# Side-chain swaps in an antibody Fv against BolA

The target is the bacterial cell division protein BolA.

Target sequence: MTADNIRQKLEEAFKPELIEIIDHSAAHAGHAGNKGGGHFHVTLVSTQFEGKSLVQRHQLVYQALGDMMKDEIHALGINALTPSENS

Starting Fv, numbered sequentially along each chain: VH: QVQLQQSGPRLVRPSQTLSLTCAISGDSINSKDYLWSWIRQSPSRGLEWLGRTTFFKSWENDYAVSVKSRITVNPDTSRNQFTLQLNSVTPEDTALYYCARHTFVNGYIHSDFAYWGQGTLVTVSS VL: QSALTQPASVSGSPGQSITISCTGTSSDVGRYISISWYQQHPDKAPKVLLYEVDERPSGVSSRFSGSKSGNTASLTISGLQAEDQADYHCSSLIYTFTVVFGGGTKLTVL

All structures and binding effects here are computed estimates that still need testing by experiment.

## Heavy E60I + light Y51S

Pairing heavy E60I with light Y51S is predicted to impair binding severely. In the starting design, our first incumbent, heavy Glu60 of CDR-H2 rests against BolA Ser53 and hydrogen-bonds to the Leu54 backbone, while light Tyr51 in the framework makes no lasting contact. The mutant cannot be placed reliably on the target. Isoleucine's side chain cannot form that bond, a plausible cause, although the two swaps are not separated.

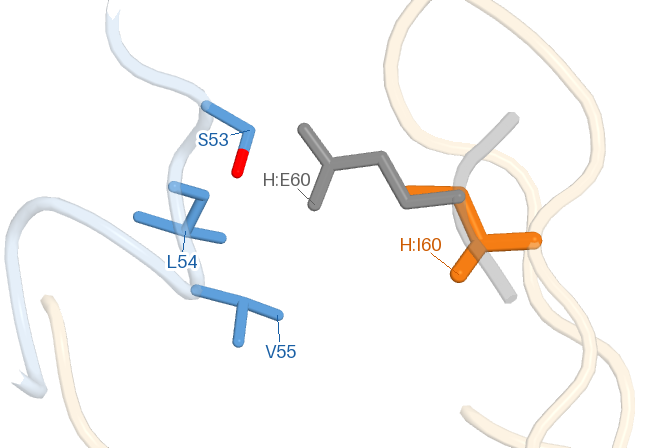
Heavy E60I beside BolA Ser53, Leu54 and Val55, with the old side chain gray, the new one orange and target residues blue. These views use one predicted model apiece and draw its polar contacts as dashes; the text counts only contacts that most of the models share.

## Light E55Q + T96V

Light E55Q + T96V leaves predicted affinity about the same. Light Glu55 in CDR-L2 lies against BolA His39 and hydrogen-bonds to it, whereas neutral glutamine only grazes His31 and Ala32. In CDR-L3, light Thr96 brushes BolA Val55 and Gln59, and valine brushes just Gln59. The His39 bond appears dispensable, and the incumbent stays.

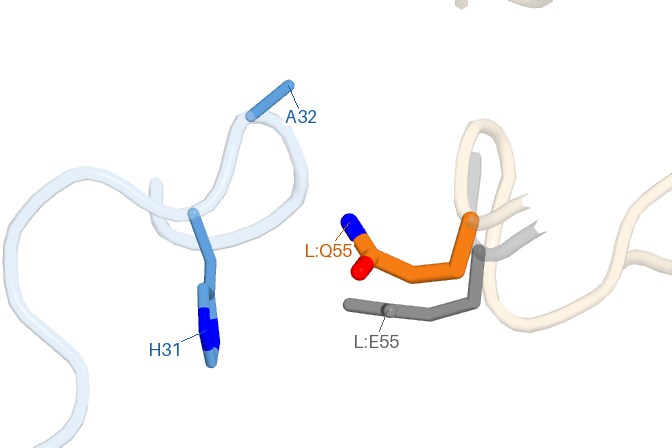
Light E55Q near BolA His31 and Ala32, with the old binder overlaid on the new pose.

## Light R56D + F97V

With light R56D + F97V, the modelled interface holds level, and neither swap is kept. Aspartate gives up light Arg56's faint contacts with BolA His31 and Ala32. Light Val97 still meets BolA Val55, Gln59 and Tyr62 but lacks phenylalanine's contact with His58, which heavy Phe104 also loses. A smaller hydrophobic group seems adequate for this patch.

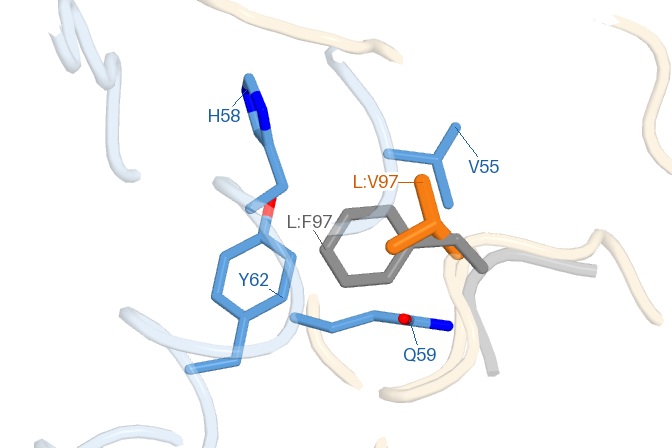
Light F97V among BolA Val55, His58, Gln59 and Tyr62.

## Heavy E60I + light R56Q

The mutant carrying heavy E60I + light R56Q is expected to reduce affinity sharply. No dependable binding orientation emerges. Light Arg56 only skims BolA His31 and Ala32 in the incumbent, whereas heavy Glu60 bonds to the Leu54 backbone. The same result with a different partner swap strengthens the suspicion against isoleucine.

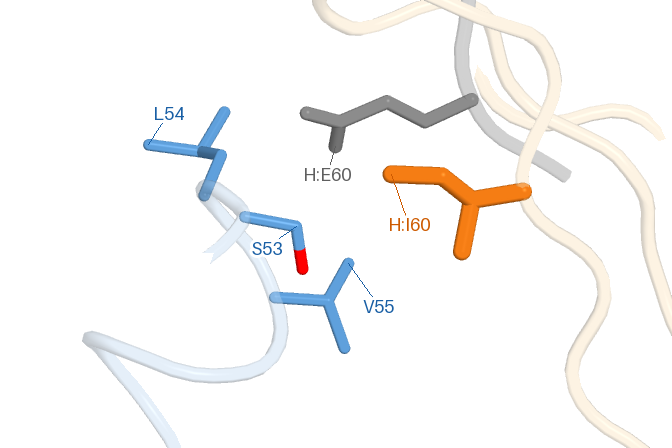
Heavy E60I next to BolA Ser53, Leu54 and Val55.

## Light Y95T

On its own, light Y95T makes no appreciable difference to predicted binding. This CDR-L3 position hydrogen-bonds to BolA Gln59 through its backbone, and threonine preserves the bond, which probably explains why the aromatic ring can be spared. The starting design remains the incumbent.

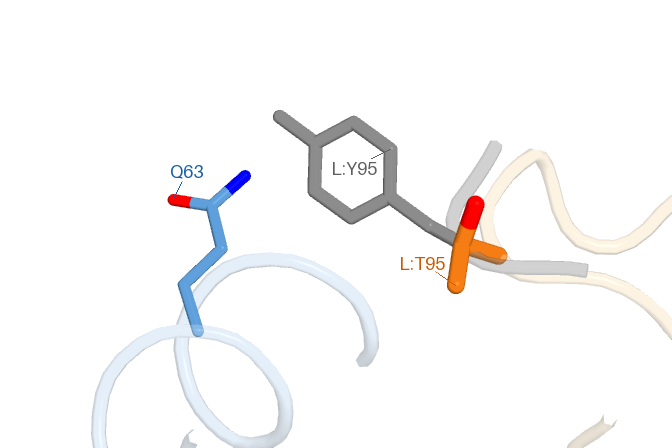
Light Y95T with BolA Gln63.

## Heavy E60V + light Y51T

The modelled interface deteriorates greatly with heavy E60V + light Y51T. Again the Fv has no convincing placement. Light Tyr51 has no stable target contact to lose, though it could support nearby loops. Valine, like isoleucine, is branched and nonpolar, so it cannot replace heavy Glu60's hydrogen bond to BolA Leu54.

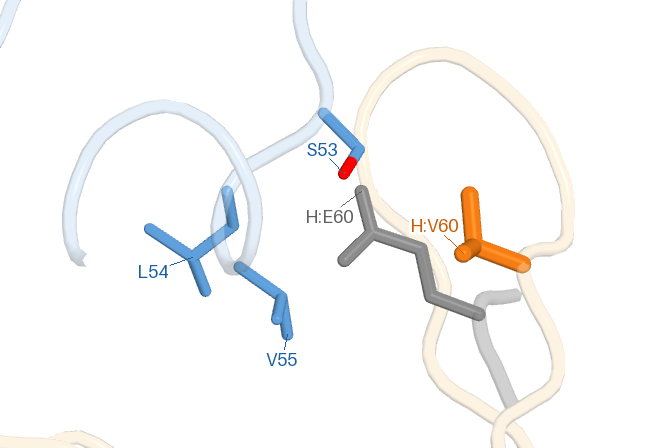
Heavy E60V beside BolA Ser53, Leu54 and Val55.

## Heavy F104V + light R31D

Combining heavy F104V with light R31D is expected to leave affinity roughly unchanged. Heavy Phe104 in CDR-H3 lies against BolA Leu54 and His58, while valine scarcely reaches Leu54. In CDR-L1, aspartate drops light Arg31's marginal contacts with BolA Asp67 and Lys70. The contacts do not explain why these losses cost so little. Neither swap is retained.

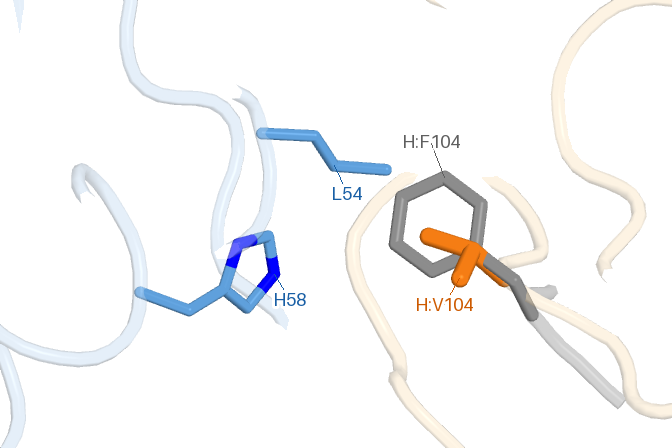
Heavy F104V with BolA Leu54 and His58.

## Light E55T

The single swap light E55T is predicted to improve binding greatly, and this mutant becomes the incumbent. The shorter, uncharged threonine loses glutamate's packing and hydrogen bond with BolA His39 and finds no steady partner. The Fv shifts, and light Lys68 loses its bond to the BolA Lys70 backbone. Lost contacts alone cannot explain the gain, which may come from the altered seating.

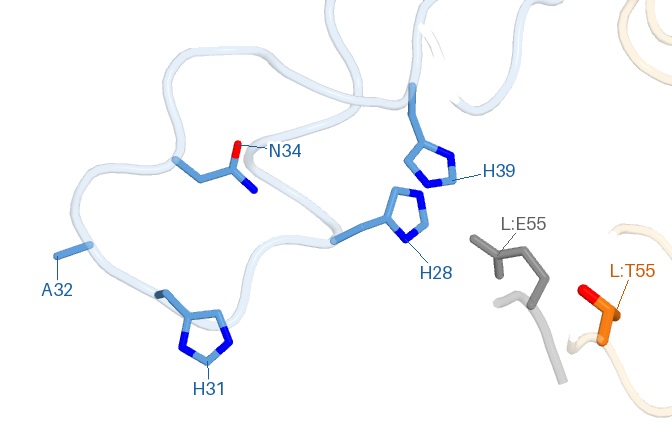
Light E55T near BolA His28, His31, Ala32, Asn34 and His39.

## Heavy K57G

Made on the new incumbent, heavy K57G is expected to reduce affinity substantially. Heavy Lys57 in CDR-H2 leans on BolA Glu85, and glycine loses that contact. Removing a long, positive side chain beside an acidic one is a likely cost, and glycine may also loosen the loop.

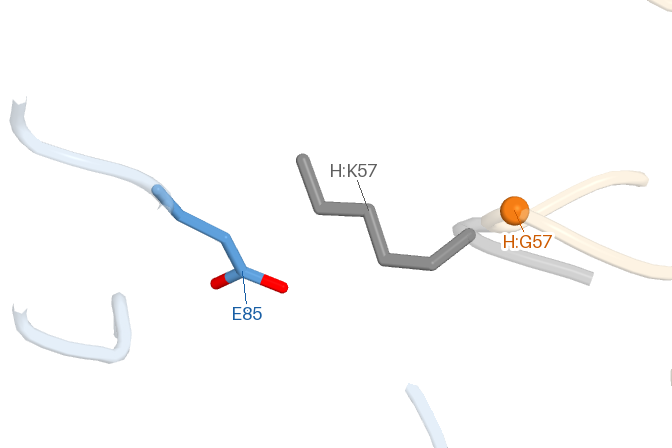
Heavy K57G with BolA Glu85.

## Heavy F56L + light I33D

Together, heavy F56L + light I33D are predicted to impair binding severely. In the incumbent, heavy Phe56 sits against BolA Leu54 and Arg57, and light Ile33 against BolA Tyr62. The mutant yields no trustworthy complex. Losing a broad aromatic face, placing a charge against the tyrosine ring, or both could be responsible.

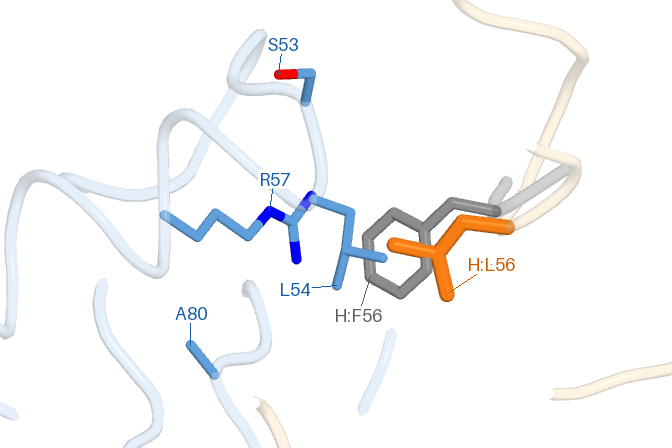
Heavy F56L near BolA Ser53, Leu54, Arg57 and Ala80, with the mutant overlaid on the earlier design's pose.

## Heavy I109K + light T96D

With heavy I109K + light T96D, the modelled interface deteriorates. Lysine loses heavy Ile109's packing against BolA His58. Light Thr96 has a backbone hydrogen bond to BolA Gln59 in this incumbent, but aspartate merely grazes Val55 and Gln59.

The Fv also moves. Light Glu52, Val53 and Asp54 pick up BolA Ala75, His74 and His39, respectively, while heavy Gly107 loses its bond to BolA His58 and heavy Tyr108 leaves BolA Ala75 and Leu76. The new contacts apparently do not compensate, and either added charge could be the cause.

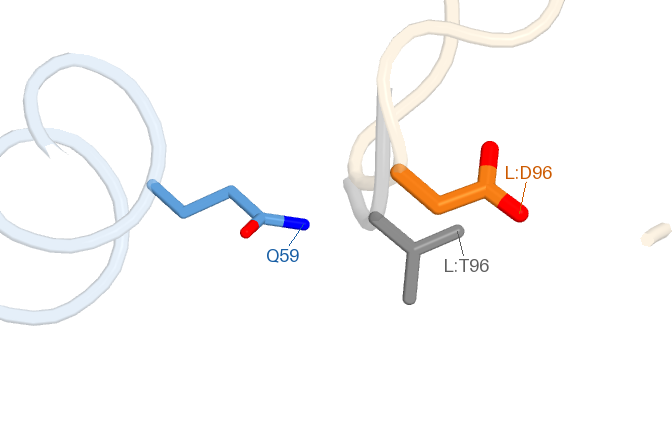
Light T96D beside BolA Gln59.

## Light G30R

Introducing light G30R is expected to reduce affinity. Neither glycine nor arginine at this CDR-L1 position holds a target contact here. The binder shifts, however, and again heavy Gly107 loses its bond to BolA His58 and heavy Tyr108 its packing with BolA Ala75 and Leu76. The penalty in this background therefore seems indirect, and the incumbent stands.

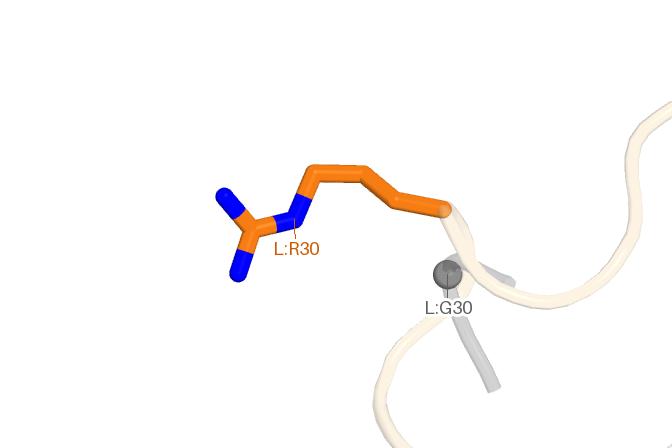
Light G30R, with the old binder overlaid on the new pose and no target residue near enough to draw.

## Heavy F56W + F104Y

Heavy F56W + F104Y is expected to enhance affinity, and both swaps pass into the incumbent. Heavy Trp56 keeps the contacts with BolA Leu54 and Arg57 and adds Ser53. Heavy Tyr104 meets BolA Leu54 and His58 as phenylalanine does. Both sites stay aromatic, one gaining surface and the other a hydroxyl, so either may contribute.

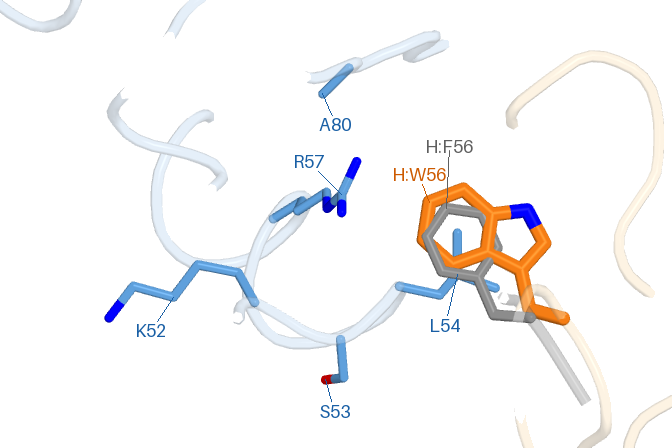
Heavy F56W among BolA Lys52, Ser53, Leu54, Arg57 and Ala80.

## Light G30R + T55E

The modelled interface improves with light G30R + T55E, making this mutant the incumbent. Where light Gly30 just brushes BolA Lys70, arginine forms a salt bridge with Asp67 and lies along Met69 and Lys70, despite the latter's like charge. Light position 55 has no steady contact before or after, so the restored glutamate does not recover BolA His39. Heavy Ile109 gains contact with BolA Leu54.

The salt bridge is an attractive explanation, but G30R alone is unfavorable in the earlier background. Its value may depend on light Glu55, the new heavy-chain aromatics, or both.

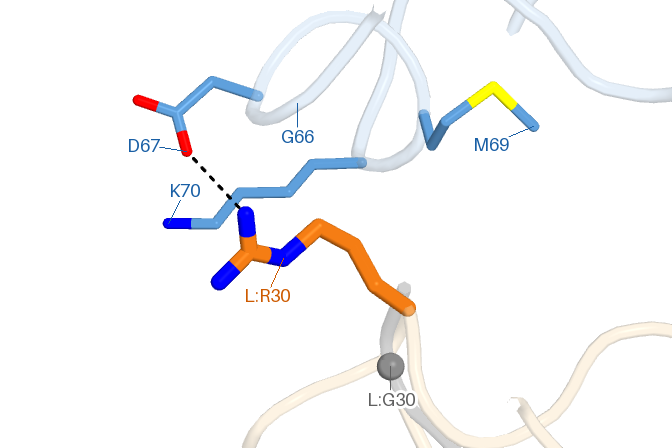
Light G30R with BolA Gly66, Asp67, Met69 and Lys70.

## Heavy Y104F + G107H

Heavy Y104F + G107H is predicted to impair binding drastically. In the incumbent, heavy Tyr104 now hydrogen-bonds to the BolA Ile78 backbone, and the heavy Gly107 backbone bonds to both BolA His58 and the Ile78 backbone. The mutant has no reliable bound arrangement. Phenylalanine lacks the hydroxyl but is tolerated in earlier designs, so crowding or loop distortion by histidine is the likelier cause.

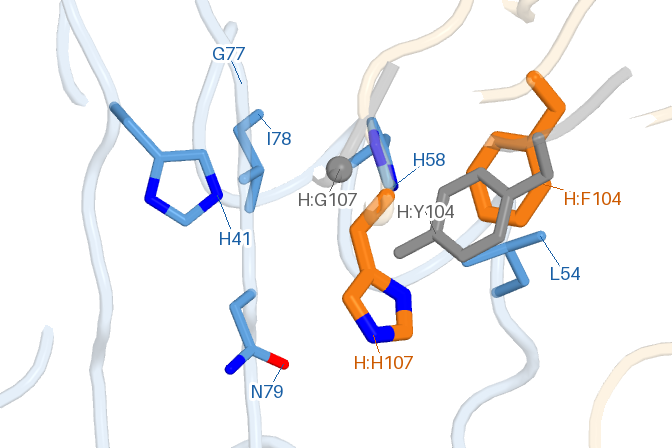
Heavy Y104F + G107H near BolA His41, Leu54, His58, Gly77, Ile78 and Asn79.

## Heavy E60D + N106L

Under heavy E60D + N106L, the modelled interface deteriorates. Aspartate keeps heavy Glu60's charge and its contact with BolA Ser53, but the shorter side chain bonds to Ser53 instead of the Leu54 backbone. Leucine loses heavy Asn106's backbone bond to BolA His41 and only skims His41 and Gly77. Heavy Ile109 gains BolA Val55, and light Arg30's charge no longer sits close to BolA Lys70, yet these changes seem insufficient. Either swap could carry the penalty.

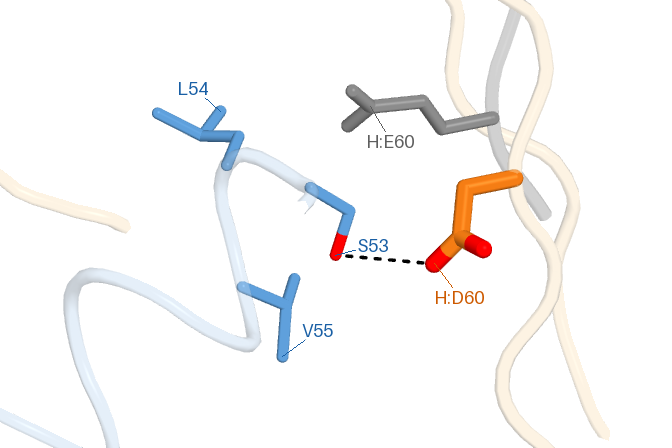
Heavy E60D beside BolA Ser53, Leu54 and Val55.

## Heavy F56W + F104Y + light G30R

The best design overall carries heavy F56W + F104Y and light G30R, with light position 55 back at glutamate. Its complex is modelled with confidence, and it is expected to have much higher affinity than the starting Fv.

Final sequence: VH: QVQLQQSGPRLVRPSQTLSLTCAISGDSINSKDYLWSWIRQSPSRGLEWLGRTTFWKSWENDYAVSVKSRITVNPDTSRNQFTLQLNSVTPEDTALYYCARHTYVNGYIHSDFAYWGQGTLVTVSS VL: QSALTQPASVSGSPGQSITISCTGTSSDVRRYISISWYQQHPDKAPKVLLYEVDERPSGVSSRFSGSKSGNTASLTISGLQAEDQADYHCSSLIYTFTVVFGGGTKLTVL

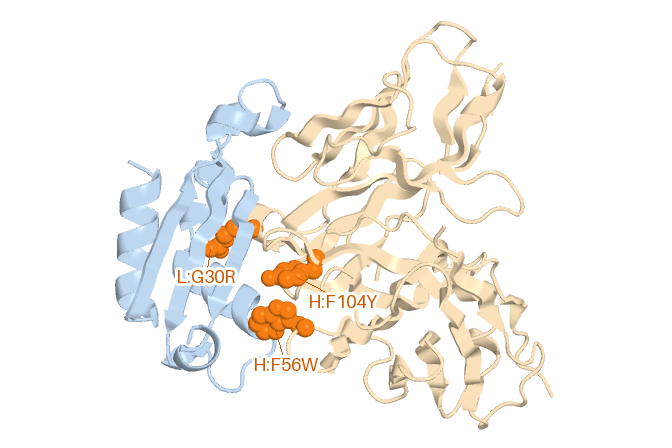
The whole final complex, with BolA pale blue, the Fv pale orange and side chains that differ from the start as orange spheres.

## What BolA wants from a binder

The predictions favor a CDR-H3 fitted closely between BolA's strand residues and its helical Leu54 and His58. Heavy Asn106 and Gly107 supply backbone bonds to BolA His41, His58 and Ile78, while heavy Tyr108 covers BolA Ala75 to Gly77. Tyrosine at heavy 104 and hydrophobic heavy Ile109 suit the helix. In CDR-H2, the models prefer a large aromatic at heavy 56 against BolA Leu54 and Arg57, lysine at heavy 57 beside BolA Glu85, and glutamate at heavy 60 to reach the BolA Leu54 backbone.

On the light chain, they favor hydrophobic residues at 33 and 97 around BolA Tyr62, and arginine at light 30 where the background lets it reach BolA Asp67. Light 95 and 97 tolerate smaller side chains, and the preference at light 55 appears to depend on context.

The predictions argue against glycine at heavy 57. With less certainty, because these swaps come in pairs, they also disfavor nonpolar or shortened residues at heavy 60, leucine at heavy 56 or 106, bulk at heavy 107, and new charges at heavy 109 or light 33 and 96.